# Fitting a nanobody to a helical face of a TetR family regulator

How does a binder cover exposed hydrophobic side chains when charged ones lie right beside them? Burying nonpolar surface generally helps, but taking water away from a charge is costly unless a partner replaces it. That was the problem at this mostly helical site on a TetR family transcriptional regulator.

Target sequence: MPDVKHFDPSAVIGAVTQLLWQRGWADTGIADIVDTTGISRSSLYATFGSKQDLCLAALHRYLAEHAAPAFAALENGGRGLPTIAEFFGGLITARCTGPRARWGCLATNLQTNGTPRDEAFRDVLTEHHRRVRDALRTALGSANGLGQLRPDLDLDTAAEHLVLVAQGVNLRSRAGADASTLRSAVAAALNALRRPGDTTDTWPR

Starting nanobody (VHH): QLQLVESGGGLVQAGGSMRLSCAASRNFGFVEMGWHRQAPGKQRELVAKIYFRITDYADSVKGRFTISRDNTKNTVYLQMNSLKVEDTAVYYCAAYIEAWIRYYWGQGTQVTVSS

The predicted pose of the binder on its target:
Amino acid sequence: MPDVKHFDPSAVIGAVTQLLWQRGWADTGIADIVDTTGISRSSLYATFGSKQDLCLAALHRYLAEHAAPAFAALENGGRGLPTIAEFFGGLITARCTGPRARWGCLATNLQTNGTPRDEAFRDVLTEHHRRVRDALRTALGSANGLGQLRPDLDLDTAAEHLVLVAQGVNLRSRAGADASTLRSAVAAALNALRRPGDTTDTWPR
Amino acid sequence: QLQLVESGGGLVQAGGSMRLSCAASRNFGFVEMGWHRQAPGKQRELVAKIYFRITDYADSVKGRFTISRDNTKNTVYLQMNSLKVEDTAVYYCAAYIEAWIRYYWGQGTQVTVSS
Repeated sequence: MPDVKHFDPSAVIGAVTQLLWQRGWADTGIADIVDTTGISRSSLYATFGSKQDLCLAALHRYLAEHAAPAFAALENGGRGLPTIAEFFGGLITARCTGPRARWGCLATNLQTNGTPRDEAFRDVLTEHHRRVRDALRTALGSANGLGQLRPDLDLDTAAEHLVLVAQGVNLRSRAGADASTLRSAVAAALNALRRPGDTTDTWPR
Repeated sequence: QLQLVESGGGLVQAGGSMRLSCAASRNFGFVEMGWHRQAPGKQRELVAKIYFRITDYADSVKGRFTISRDNTKNTVYLQMNSLKVEDTAVYYCAAYIEAWIRYYWGQGTQVTVSS
């Protein structure tokens, strides 16, 4: 019988983030968390209160570690379309290669794949999508200031379009679409925004 | 969006006790909550924070102040005992939202400790 908690709550949240991201909400039970962490059910509940709260903390961790740096890069890149192309190139690489290939995006997965009917989950996902749009809108503003975009383009609508493309990358990658197909789709989306005659290299890597 | 409303402040004699409450507009059992204070002419400083059931306190209040939360009421409390004149400040409830790397603040409540 443990008398004192001897585990790091942050490390547990990190482990749950990986498990939830890989398997999804429906396939991540308390028993799976016990098996992965080695921490008893009673200790997990004593510390975190509920599976729901633990998984919300995991979603927050995911967004801080994987989404926020990408948004910062979009906002601070300053090169317009090349910055946006790098964002999508990095996204496609992360979704299609490496140890987390085909895991998709945890936020997108929770939205489409058995999302709890908890208001707290919906609130986080709604705010996340607003932040994606805002980061892309900022990068589009830079592209516009550099003369890279078609004249009279509605930048808010263009940002929403690119959000849809990013969601498509998340969904299609999880379903097995290859990187070259996704890169071609992204290139088409970016070329549609490009000012006629602009030769800036924006091909996703 | 997230709203934080403090209550419970006021005037108290040195050596006395007071409890502050912070009601959150959403259930935030998974969110780091805390209390900060700002005395006249001083910078805002952390007093206490709670994340799940893990608490942390400024040295100046250890043993006198206790932070707690009631997730069924979306409320965080600061129990302040053995109050000193130096505890006089505006006390602010804070929530740190890790996903957005951002603090949300209440309006503040005045605590005045008279000798």

Every binding verdict here rests on computed assessments of predicted structures, with nothing measured. Each mutant was made from and compared with the best design so far, which I call the template. Numbering is sequential along each chain rather than by an antibody scheme.

## G29→Y and W100→G

These replacements yielded a binder predicted to grip the target far less firmly than the template. In CDR3, W100 had rested against target E127 and R131, while G29 in CDR1 had only grazed target D53. The mutant had no reliable pose. Losing the broad indole surface and crowding a glycine position were both plausible causes.

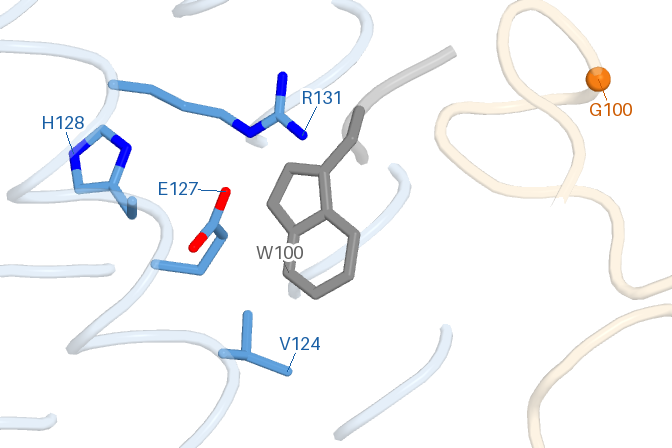
W100→G laid onto the earlier pose near target V124, E127, H128 and R131, with the old side chain gray, the new residue orange and the target blue. The close-ups each come from a single predicted structure, whose polar contacts are dashed; a bond that most other predictions lack is treated as absent in the text.

## I54→F

In the predictions, I54→F appeared roughly neutral, so the template stayed. Isoleucine at this CDR2 position had touched target P9, and phenylalanine reached F7 and T47 as well. The ring covered more of the target without a clear return, perhaps because it remained partly exposed.

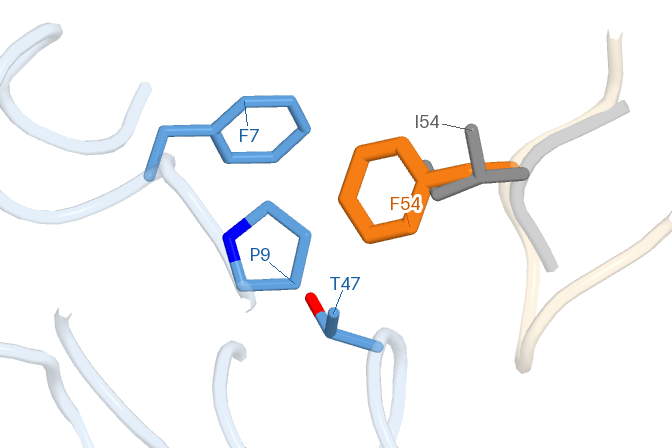
I54→F beside target F7, P9 and T47.

## G29→S and F52→I

This pair seemed to leave predicted affinity far lower. F52 in CDR2 had lain against target F48, D53 and A57, and the mutant could not be placed with confidence. A branched isoleucine may have been a poor substitute for that flat ring, but the binder also lost G29, so the blame could not be divided.

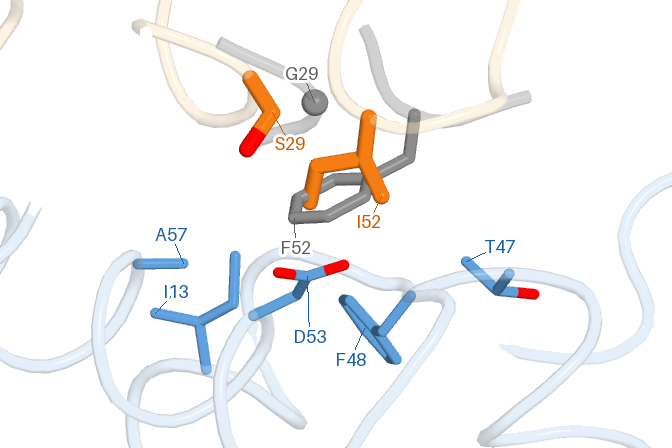
F52→I and G29→S with target I13, T47, F48, D53 and A57.

## R53→G and W100→F

With both replacements, the complex was expected to be less stable. R53 in CDR2 had leaned on target A46 and hydrogen-bonded to its backbone, whereas glycine held no lasting contact. F100 kept target E127 but exchanged R131 for H128.

The pose also shifted. Binder F28 picked up target H60, D123 and V124, while binder F30 left L56 and H60, and binder Y51 left I13. Neither replacement could be singled out.

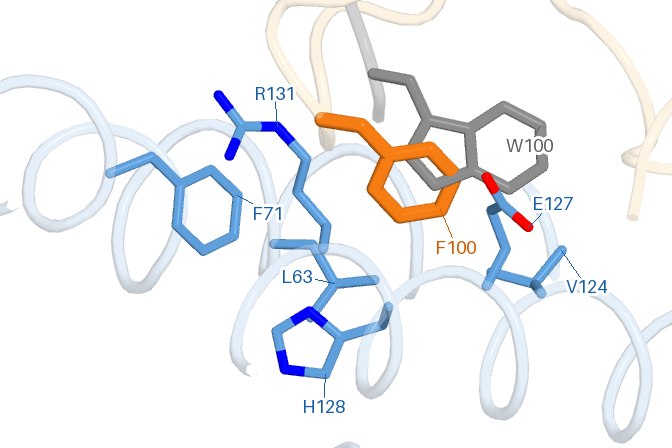
W100→F among target L63, V124, E127, H128 and R131.

## G29→A and W100→Y

Together these gave a binder modelled to hold the target much less firmly. No dependable pose showed whether tyrosine could take over the contacts of W100 with target E127 and R131. All three mutants lacking G29 had now lost a reliable pose. The loop might need glycine's backbone freedom, although a second replacement confounded each case.

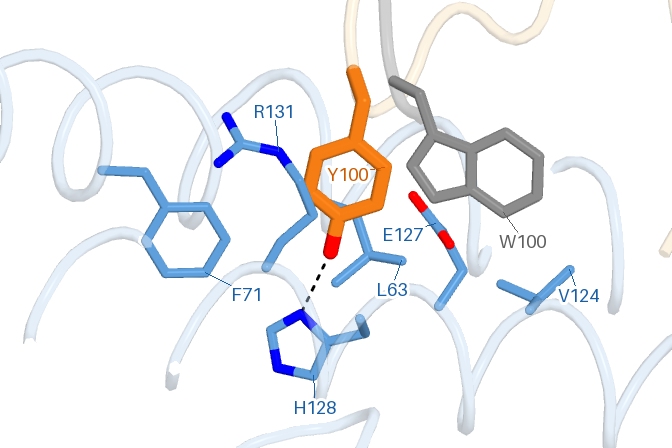
W100→Y with target L63, V124, E127, H128 and R131.

## Y51→R

By computation, Y51→R appeared to boost binding, and this mutant became the template. The CDR2 tyrosine had sat against target I13, while arginine only brushed I13 and A57.

The gains came next door. Binder F52 reached target I13, binder I54 met T47, and binder R53 gained a hydrogen bond to the backbone of Y45 while giving up its packing against A46. I would infer that arginine let the loop settle differently.

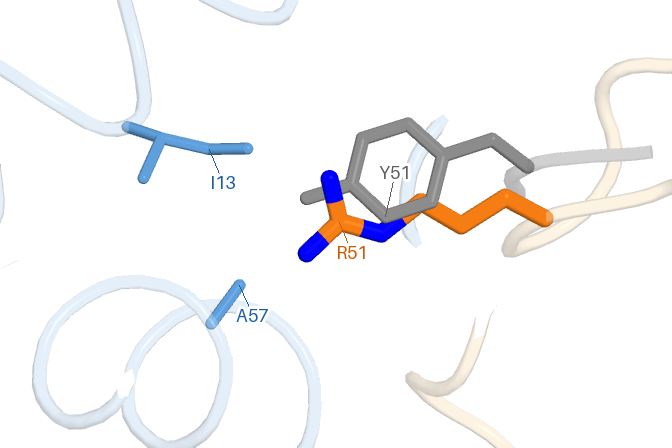
Y51→R near target I13 and A57.

## A99→L

It seemed that A99→L left predicted affinity much lower. This CDR3 alanine had nestled against target H60 and L63, with its own backbone hydrogen-bonded to H60. Leucine gave no trustworthy pose. With the main chain so close to the target helix, there was probably no room for three more carbons.

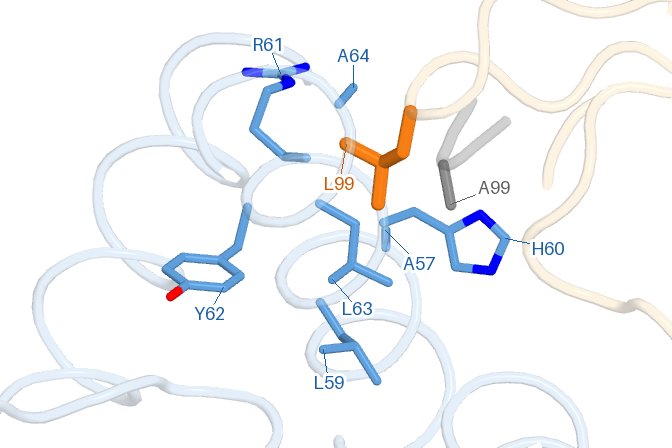
A99→L laid onto the earlier pose, beside target H60, L63 and their neighbours.

## I97→L

Given I97→L, the complex was predicted to be about as stable as before, and the template kept isoleucine. That CDR3 residue had scarcely reached target H60. Leucine made fuller contact, but binder E98 lost its own packing against the histidine, which suggested an even trade.

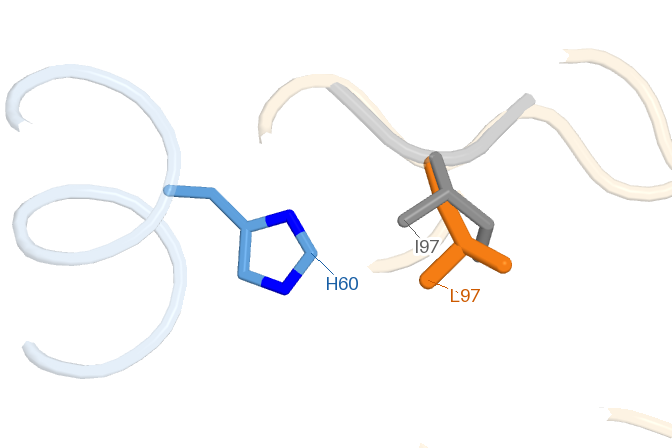
I97→L next to target H60.

## R51→V

R51→V produced a binder with a far weaker predicted grip. Arginine had only skimmed target I13 and A57, yet valine left no convincing pose, so direct contacts did not explain the loss. Both tyrosine and arginine had supported a pose, and a short, β-branched residue may have shaped CDR2 differently.

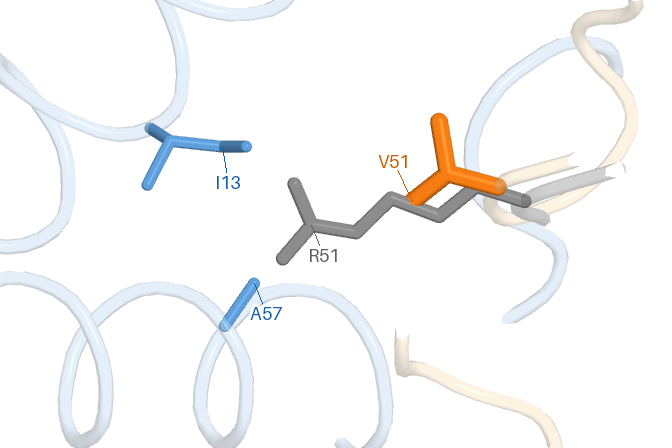
R51→V near target I13 and A57.

## R26→F

In the modelling, R26→F appeared to compromise binding. R26 in CDR1 had formed a salt bridge with target D123, and phenylalanine found no steady partner. The likeliest reading was that a useful charge pair had been removed with no nonpolar contact to compensate.

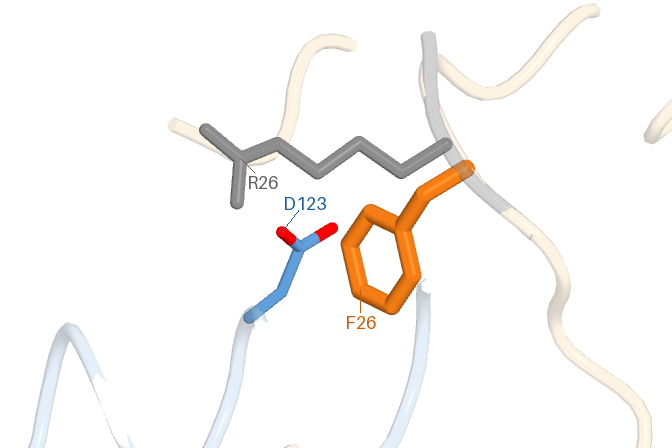
R26→F with target D123.

## F28→Y and R102→S

These replacements seemed to leave predicted affinity higher, and both entered the template. F28 in CDR1 had made no consistent contact. Y28 lay against target D123, V124 and E127, and its backbone hydrogen-bonded to H60. In CDR3, serine made no steady contact but removed a positive charge from beside target R131, which gained a hydrogen bond from binder Y104.

In exchange, binder R26 lost its salt bridge, and binder F30 and F52 lost contact with H60 and D53, respectively. New packing and reduced repulsion could both have helped, but this mutant alone could not separate them.

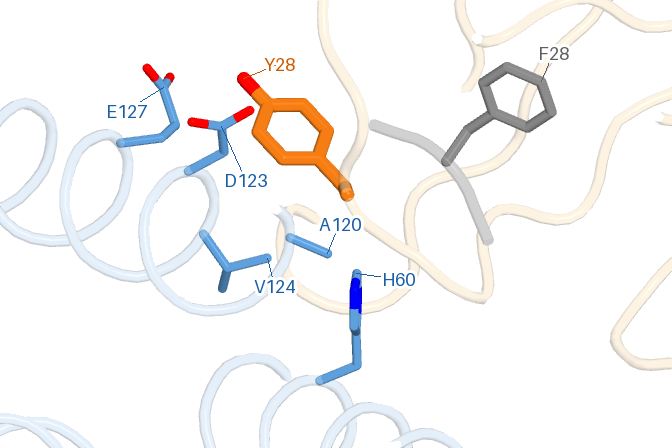
F28→Y with the old binder laid onto the new pose, near target H60, D123, V124 and E127.

## Y28→L and W100→Y

With this pair, the complex was expected to be far less stable. Leucine kept none of the steady contacts of Y28. W100 had by now spanned target L63, V124, E127, H128 and R131, whereas tyrosine reached only E127 and R131.

Binder E98, A99 and I101 also lost contacts, including the hydrogen bond from A99 to target H60, despite gains at binder F30, F52 and I54. Shrinking both aromatics probably loosened the hold of CDR1 and CDR3 together.

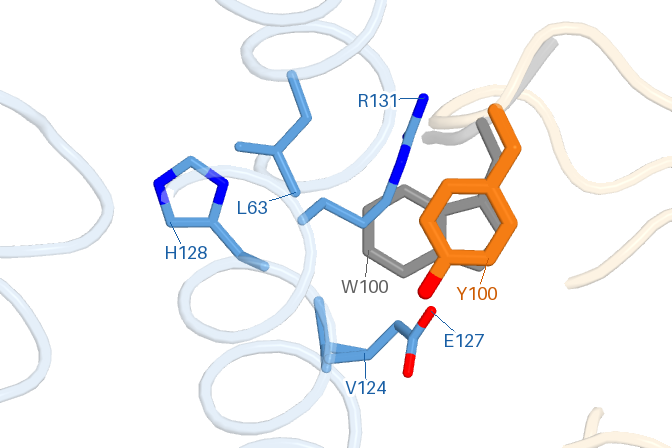
W100→Y among target L63, V124, E127, H128 and R131.

## Y28→M

Y28→M yielded a binder predicted to grip less firmly. Methionine did not settle against target D123, V124 and E127 or keep the backbone bond to H60, and binder Y104 lost its bond to R131. Binder F30, F52 and I54 regained target H60, D53 and P9, respectively. A flexible hydrophobic chain apparently could not stand in for the phenol ring.

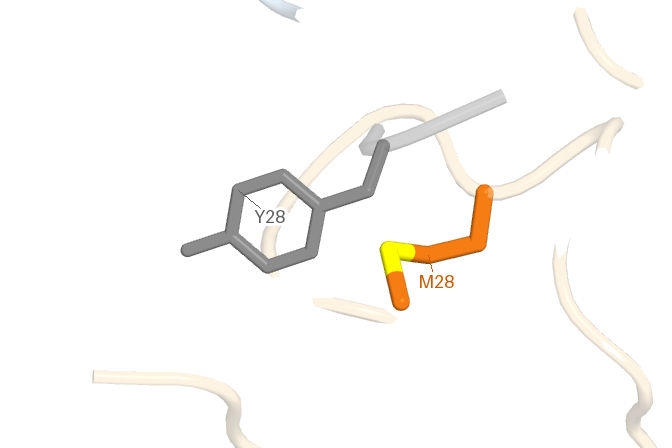
Y28→M with the old binder laid onto the new pose and no target residue close enough to draw.

## Y28→F

Computationally, this reversion appeared to weaken binding. Removing just the hydroxyl cost position 28 its steady contacts, while binder F30, F52 and I54 recovered the same partners as with methionine. Because S102 remained, this isolated a contribution from tyrosine. Its hydroxyl had no identified target partner, however, since the bond to H60 used the backbone. It may have favored the ring's placement in polar surroundings.

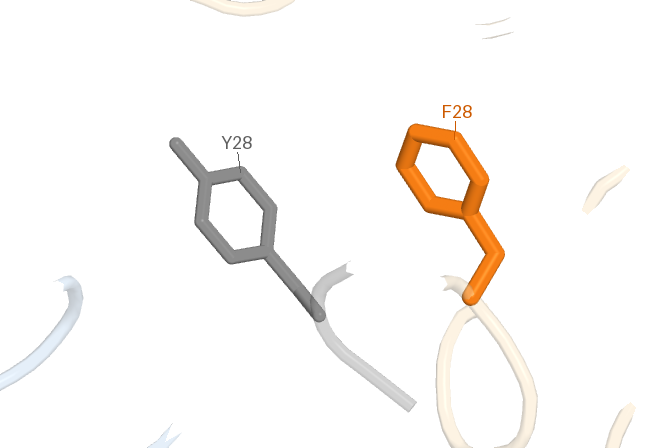
Y28→F with the old binder laid onto the new pose, without any target residue near enough to show.

## R53→Y

R53→Y seemed to leave computed affinity far lower. Arginine had rested on target G49, with a hydrogen bond between its main chain and that of T47. Tyrosine instead bonded to the backbone of target F7 and touched P9 and T47, while binder Y28 lost E127. The ring may have drawn CDR2 away from its preferred seat, though the contacts hardly explained so large a drop.

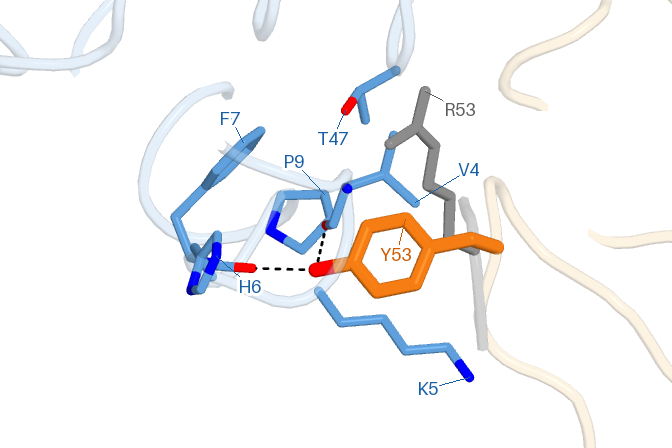
R53→Y with the old binder laid onto the new pose, near target residues including F7, P9 and T47.

## F30→K

Once the binder acquired F30→K, the complex was predicted to be more stable, and lysine joined the template. The CDR1 phenylalanine had pressed against target D53 without answering its charge. Lysine preserved that contact and added a salt bridge, a likely source of the gain. The backbone of binder N27 also formed a hydrogen bond to target D123.

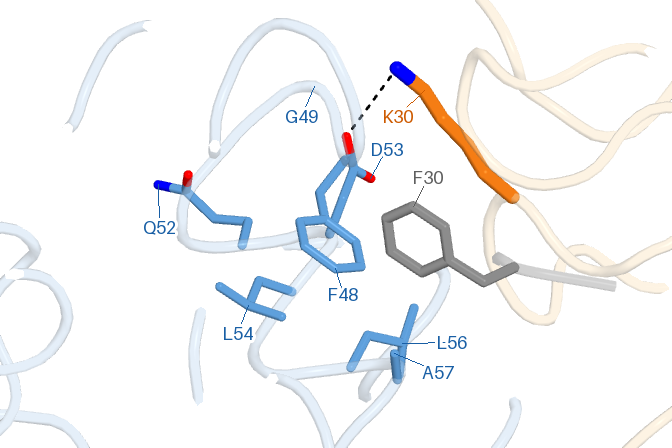
F30→K beside target D53, with F48, Q52, L56 and A57 nearby.

## I101→M

This replacement gave a binder expected to grip about as firmly as the template, and it was not kept. I101 in CDR3 had touched target A64 and A68, while methionine touched only A64. The A68 contact apparently mattered little.

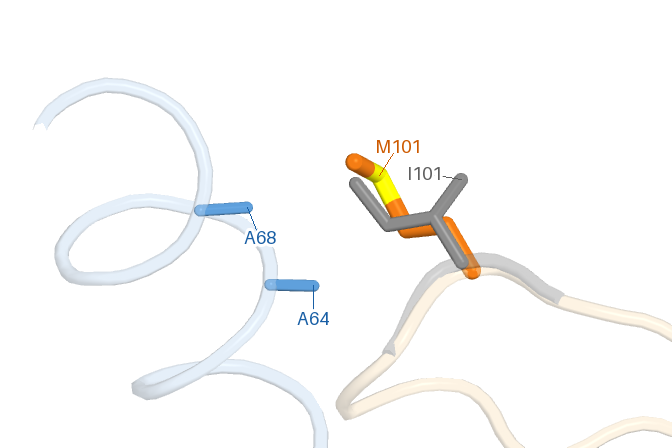
I101→M with target A64 and A68.

## What this target wants from a binder

The best design was the F30→K mutant, which also carried F28→Y, Y51→R and R102→S. It was predicted to bind far better than the starting nanobody, with a confidently modelled interface.

Final sequence: QLQLVESGGGLVQAGGSMRLSCAASRNYGKVEMGWHRQAPGKQRELVAKIRFRITDYADSVKGRFTISRDNTKNTVYLQMNSLKVEDTAVYYCAAYIEAWISYYWGQGTQVTVSS

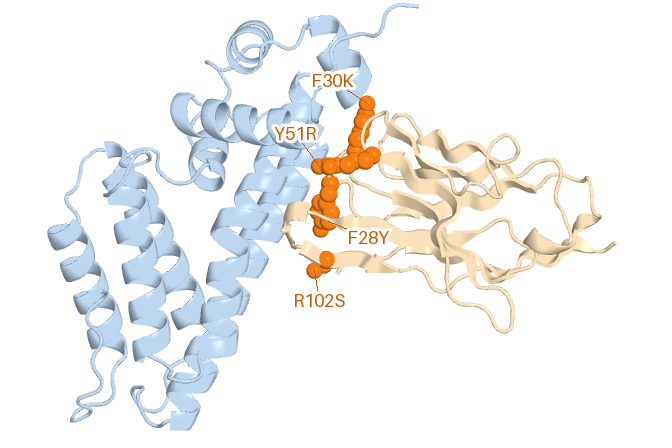
The final complex, with the target pale blue, the binder pale orange and side chains that differ from the start as orange spheres.

The predictions favored large aromatics against target V124 and E127, specifically binder Y28 and W100, although tryptophan was never replaced alone. They favored a small residue at binder position 99, close against target H60 and L63. In CDR2, the preferred design had F52 over target I13, F48 and A57, R53 bonded to the backbone at Y45 and T47, and R51 seemingly helping indirectly despite lying near target R61.

Charged target residues were generally best served by complementary partners: binder K30 for D53, E98 for R61, and the hydrogen-bonding Y104 for R131, with neutral S102 in place of arginine. The hydrophobic exchanges tried at binder positions 54, 97 and 101 made little difference.

The predictions argued against leucine at binder position 99, valine at 51, tyrosine at 53 and giving up Y28, as well as phenylalanine at 26 while its salt bridge was present. They also favored leaving G29 and F52 alone, though that evidence came only from paired replacements.